Redesigning a minibinder against a carboxymuconolactone decarboxylase family protein

The target is a carboxymuconolactone decarboxylase family protein from the Bacteroidota/Chlorobiota group.

Target sequence: MEEAFGTIPLQFKVFPEHLRPAAWELLKAQQSQEAVIPAKYAELIGLAVASQIPCDHCVYYHSEMAKILGATDAEIQEAVSTAADTRFWSTVLNGSNIDFDVTKAEVDKMLMHVKKQTQSTQAH

Starting binder: SGRYLALAIEKLEEIAEKTTDPKLREALEKTIARFREYARKYPNFGDAEDFFARMAIYKFARQLAEKYPNNADVQAFLALAQSFLDEIEEEINQ

All structures and binding changes described here are computed predictions, not laboratory measurements.

The first variant makes the swaps D47P and A48D at the start of the binder's helix 3. D47 forms a salt bridge with target K13, while A48 has no lasting contact. The pair is predicted to strengthen binding and becomes the template, the design that further swaps build on. P47 packs against target T7 and I8, and D48 meets P9 and hydrogen-bonds to the L10 backbone. Proline fits well at the start of a helix, and both residues engage the same target loop region, which may outweigh the lost salt bridge.

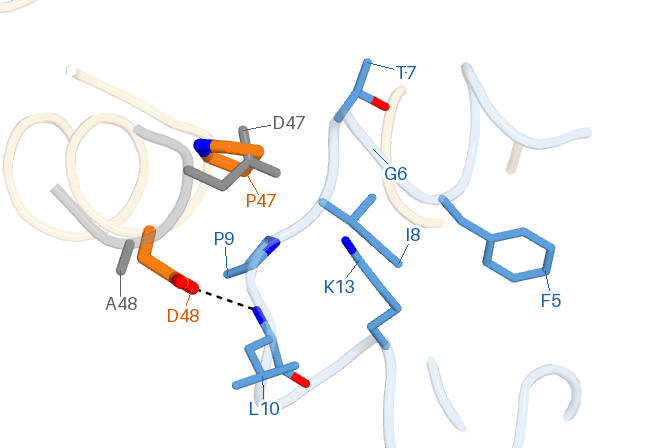
D47P and A48D beside target T7, I8, P9, L10 and K13, with old side chains gray, new ones orange and target residues blue. Dashes in these pictures mark polar contacts in a single prediction; the description keeps to bonds found in a majority of the models.

The next variant combines Y38L in helix 2 with N93L in helix 4. Y38 only grazes target Y60, and N93 grazes target P21. Predicted binding is unchanged, so the template stays. L38 brushes target I68 and L93 packs on P21, while binder D48 loses touch with P9. These positions seem too peripheral to matter much.

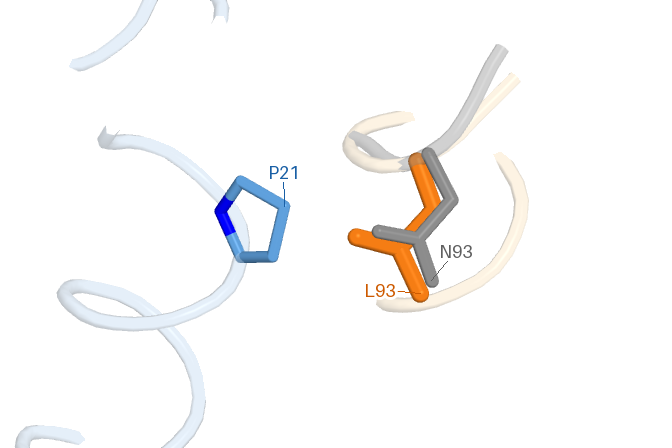
N93L beside target P21.

Y42F alters a binder loop, and L78S alters helix 4. Y42 packs against and hydrogen-bonds to target Y60, while L78 lightly touches target Q33. The variant ranks about level and is not kept. Lacking the hydroxyl, F42 merely skims Y60, and S78 has no steady partner. Neither original contact appears essential.

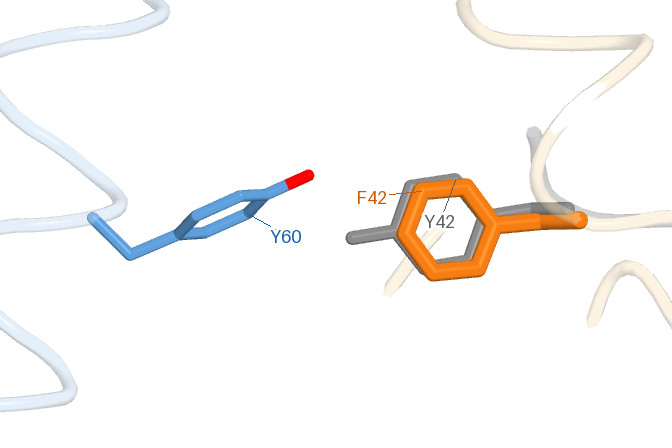
Y42F beside target Y60.

F52K and R62M both lie in helix 3. F52 rests on target Y61, E64, M65 and I68, and R62 hydrogen-bonds to the backbone of target Q31 and S32. This variant comes out behind in the prediction and is dropped. K52 retains only Y61 and M65, while M62 packs on S32 and Q33 without hydrogen bonds. Either a charge on a largely nonpolar patch or the loss of arginine's hydrogen-bond donors could be responsible.

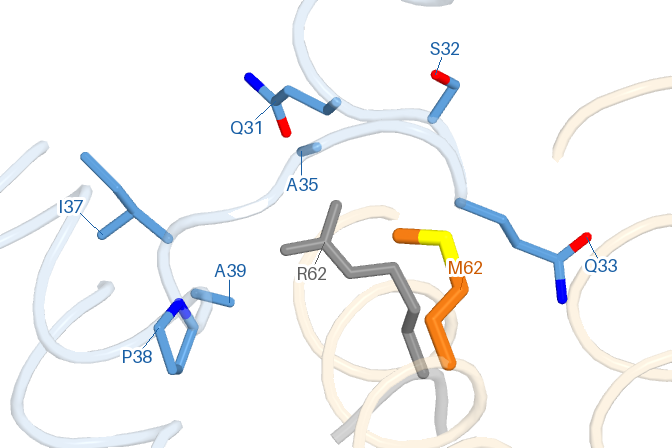
R62M with target Q31, S32 and Q33.

Next come F51L in helix 3 and E89D in helix 4. F51 packs against target P9, F12, W24 and L27. E89 lies on target W24 and pairs with K28, near the like-charged E25. The prediction shows no real difference, and the template stands. The smaller L51 keeps P9 and W24, while D89 preserves the salt bridge and adds a hydrogen bond to W24. Both swaps may be harmless, or a gain may cancel a loss.

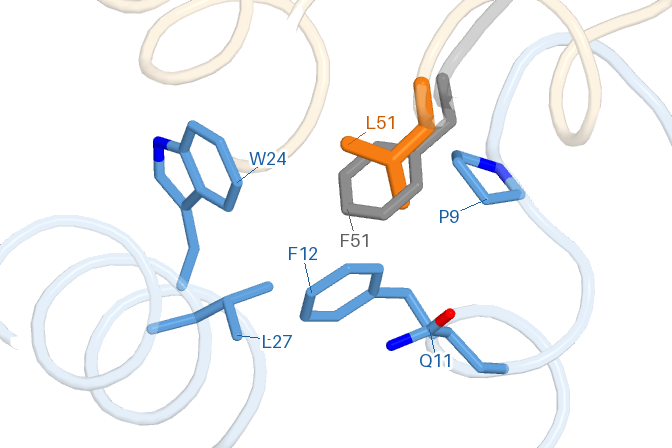
F51L among target P9, F12, W24 and L27.

P47L and F51M change the early part of helix 3, where P47 sits on target T7 and I8, and F51 on target P9, F12, W24 and L27. Predicted binding is reduced, and both swaps are discarded. L47 hardly reaches P9, and M51 holds P9 and F12 but leaves W24 and L27. Replacing rigid rings with flexible chains may loosen this corner. Leucine at 51 kept W24 in a neutral variant, so that contact or the proline may be what is missed.

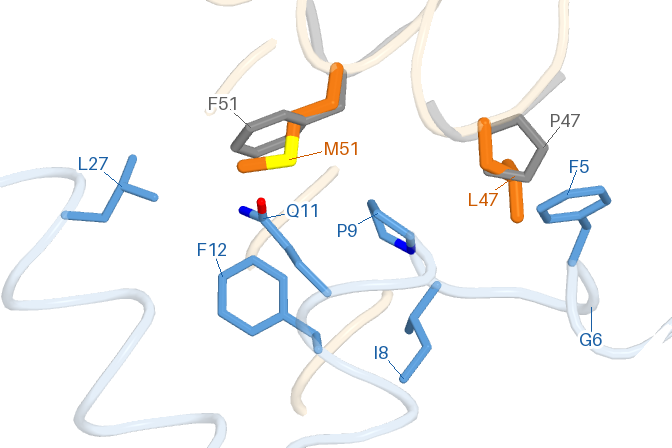
F51M and P47L near target I8, P9, F12 and L27.

Another variant pairs I88M with E89D in helix 4. Both original residues pack on target W24, and E89 also forms the salt bridge to target K28. It ranks better and becomes the template. M88 still lies on W24, while D89 hydrogen-bonds to it and keeps K28. Methionine may adapt better to the broad indole ring, with the shorter acid well placed for its NH group. E89D was already part of a neutral pair, however, and neither swap is isolated.

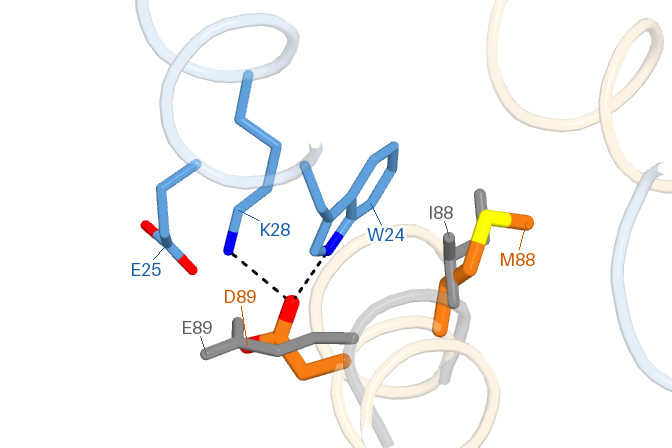
E89D and I88M with target W24, E25 and K28.

R34M in helix 2 is tried with D48Y in helix 3. R34 packs on target K67 and I68 and hydrogen-bonds to the K67 backbone, while D48 bonds to the target L10 backbone. The variant is inferior by the score and is set aside. M34 keeps the packing alone, and Y48 leaves L10 to graze target Y60 and Y61. Each swap gives up a backbone hydrogen bond with little in return, a plausible source of the decline.

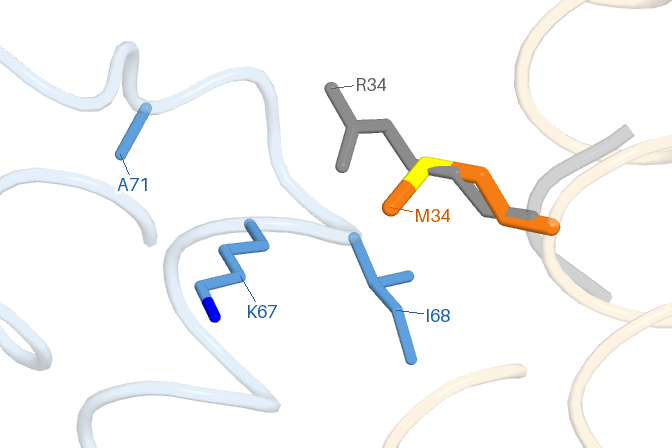
R34M beside target K67 and I68.

K41Y changes a helix 2 residue that scarcely meets target Y60. With it comes R62K in helix 3, where the arginine bonds to the backbone of target Q31, S32 and I37 and packs on Q31, Q33 and A39. The pair is predicted to weaken binding and is not adopted. Y41 finds no stable contact. K62 keeps the bonds to Q31 and S32 but loses I37 and A39, suggesting that a positive charge alone cannot replace arginine's broad guanidinium group.

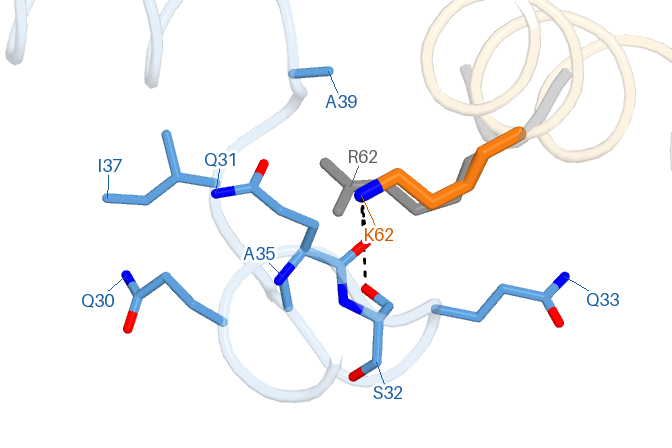
R62K with target Q31, S32, Q33, I37 and A39.

F52Y and R62Q revisit helix 3, altering the ring that covers target Y61, E64, M65 and I68 and the arginine that grips the target backbone around Q31. The variant ranks far worse, leaving the template in place. Y52 touches only Y61, and Q62 only Q33, with no backbone bonds. The added hydroxyl may be hard to accommodate, and glutamine is shorter and uncharged. Either could account for the drop.

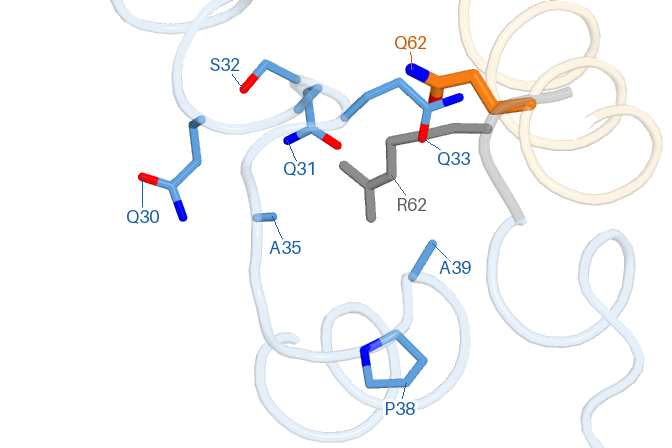
R62Q near target Q31, S32, Q33 and A39.

Also in helix 3 are A56D and F60L. A56 nestles against target M65 and I68, while F60 just brushes target L69. The variant falls far behind in the prediction and is rejected. L60 remains marginal. D56 gains a hydrogen bond to target Y61, but the neighboring binder F52 loses E64, M65 and I68. Burying a carboxylate is costly, and here it probably disrupts the surrounding packing as well.

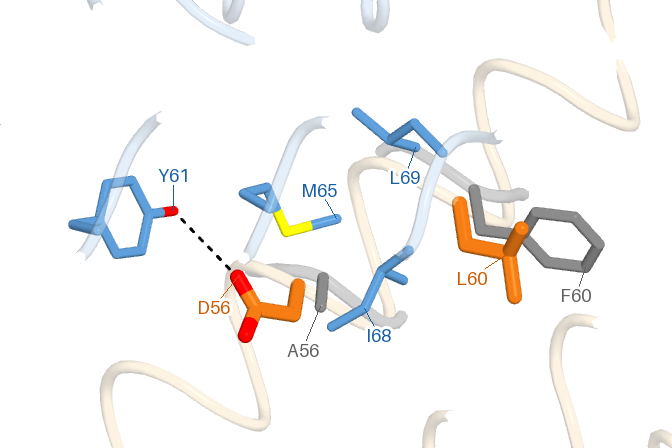
A56D and F60L with target Y61, M65, I68 and L69.

Y42R, in the binder loop, is combined with N93T in helix 4. Y42 hydrogen-bonds to target Y60, and N93 rests on target P21. Predicted binding is essentially unchanged, and neither swap is carried forward. R42 keeps the Y60 bond and adds a salt bridge to target E64, while T93 stays on P21. Salt bridges at an interface's edge often add little, because water competes for both charges.

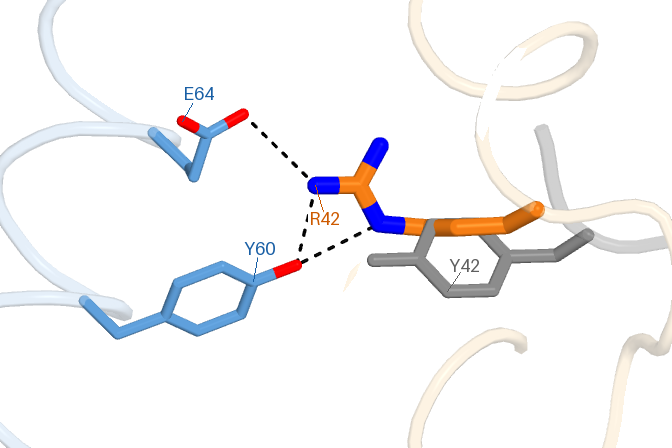
Y42R with target Y60 and E64.

The following variant carries R34W in helix 2 and I92E in helix 4. R34 contacts target K67 and I68, and I92 packs among target I8, F12, R20 and W24. Predicted binding is greatly reduced, so the template is retained. W34 touches I68 but makes no hydrogen bond. E92 keeps only I8 and forms no salt bridge with R20. A charge in this mostly hydrophobic site is a likely cause, though the tryptophan may contribute.

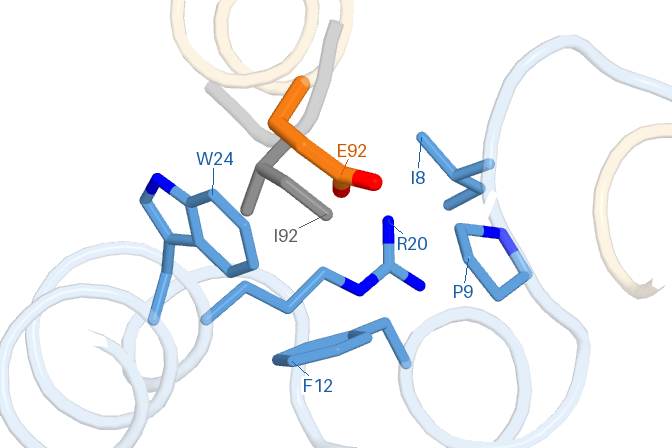
I92E near target I8, F12, R20 and W24.

K59W in helix 3 comes with L85K in helix 4. K59 packs on target Q31, M65 and L69, pairs with E43 and hydrogen-bonds to Y61, while L85 grazes target W24. This variant is far inferior by the score and is dropped. W59 keeps L69 but shifts to P38 and A39, and K85 lies against the like-charged target K28. Tryptophan may be too bulky for the lysine's site, and repulsion at 85 could add to the cost.

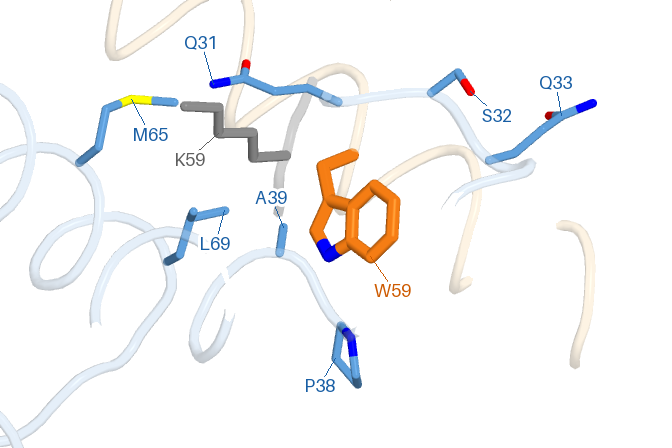
K59W among target Q31, P38, A39, M65 and L69.

F52H and K59R alter two helix 3 residues that both touch target Y61 and M65, with K59 also paired to target E43. The combination is predicted to weaken binding greatly and is not kept. H52 loses target E64 and I68. R59 maintains the salt bridge but leaves M65 and Y61. Histidine is probably too small and polar to stand in for phenylalanine, and preserving the charge at 59 does not preserve the fit.

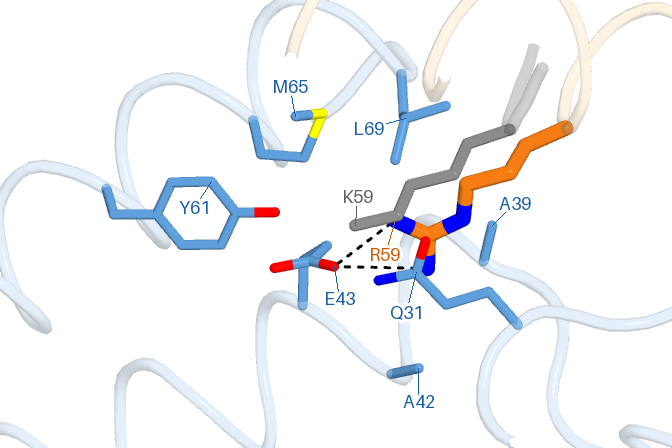
K59R with target Q31, A39, E43, Y61, M65 and L69.

M55I in helix 3 accompanies I92R in helix 4. M55 spans target W24, L27 and Q31, and I92 fills the space by target I8, F12, R20 and W24. The variant ranks much worse, and the template holds. The branched I55 keeps W24 but trades L27 and Q31 for M65. R92 retains only W24, and binder P47 loses target T7 and I8. Either charge at 92 now accompanies a large drop, suggesting a need for a hydrophobic residue, although each came with another swap.

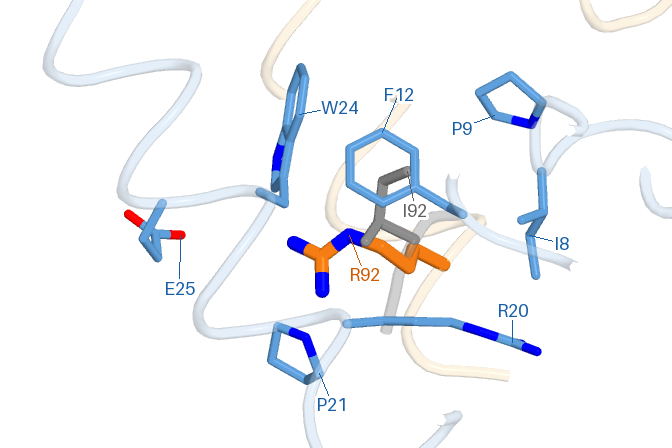
I92R near target I8, F12, R20 and W24.

R34Y in helix 2 is paired with K59L in helix 3. R34 bonds to the target K67 backbone and packs on K67 and I68. K59 has polar links to target E43 and Y61 and packs on Q31, M65 and L69. Predicted binding is improved, and this becomes the template. Y34 stays on I68 and hydrogen-bonds to target E64, whereas methionine and tryptophan made no hydrogen bond here. L59 gives up the polar links but keeps all of the lysine's packing, including the M65 contact that tryptophan and arginine lost. It may fill the site without the cost of burying a charge, though either swap could supply the gain.

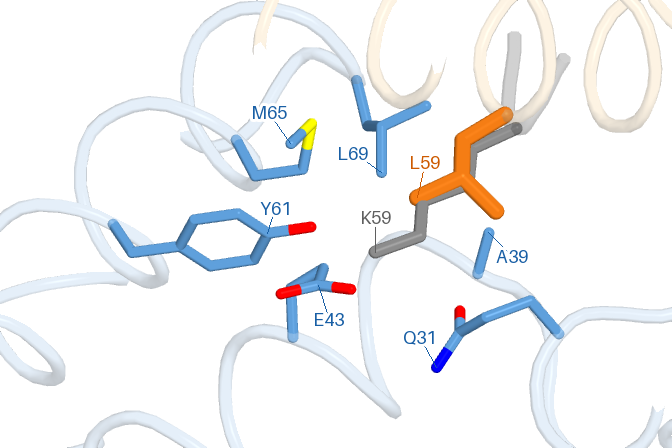
K59L among target Q31, E43, Y61, M65 and L69.

L85M and D89E lie in helix 4, where L85 packs on target W24, and D89 hydrogen-bonds to W24 and pairs with target K28. The variant comes out even in the prediction, and the template remains. Both new residues pack on W24, and E89 keeps the salt bridge, while binder F51 loses its W24 contact. Either acid seems acceptable at 89.

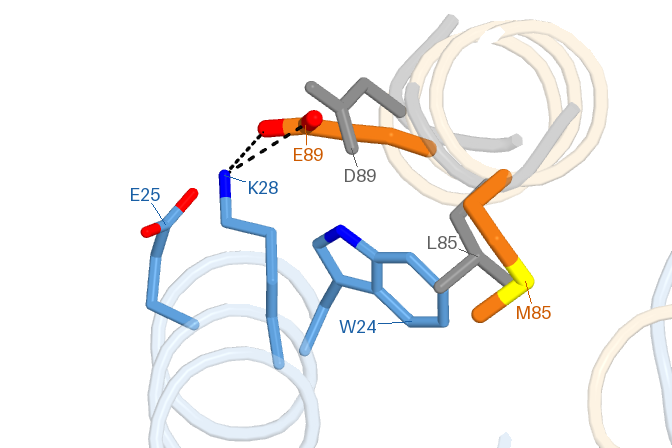
D89E and L85M with target W24, E25 and K28.

The best design overall carries R34Y, D47P, A48D, K59L, I88M and E89D. It ranks far better than the starting binder, and its interface is predicted with confidence.

Final binder: SGRYLALAIEKLEEIAEKTTDPKLREALEKTIAYFREYARKYPNFGPDEDFFARMAIYLFARQLAEKYPNNADVQAFLALAQSFLDEMDEEINQ

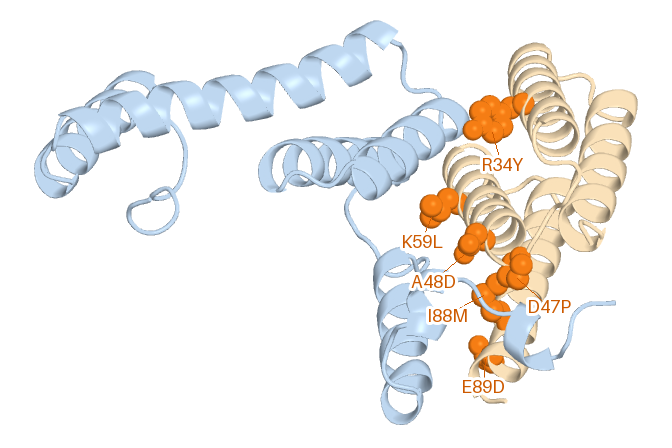
The whole final complex, with the target pale blue, the binder pale orange and side chains that differ from the start shown as orange spheres.

The predictions favor a binder that covers two largely hydrophobic regions of this target, although the paired swaps make each position's role an inference. Around target Y61, M65, I68 and L69, they favor phenylalanine at binder position 52, a small alanine at 56 and leucine at 59. Around target I8, P9, F12 and W24, they favor proline at 47, phenylalanine or perhaps leucine at 51, methionine at 55 and 88, and isoleucine at 92.

The favored polar residues border this packing: binder R62 on the target backbone at Q31 and S32, D48 on the L10 backbone, Y34 reaching E64, and an acid at 89 facing K28. Binder positions 38, 42, 78 and 93 appear tolerant. The predictions argue against polar or charged side chains at 52, 56 and 92, bulky ones at 59, and replacing R62. They also suggest that a salt bridge is worth less on this surface than a close hydrophobic fit.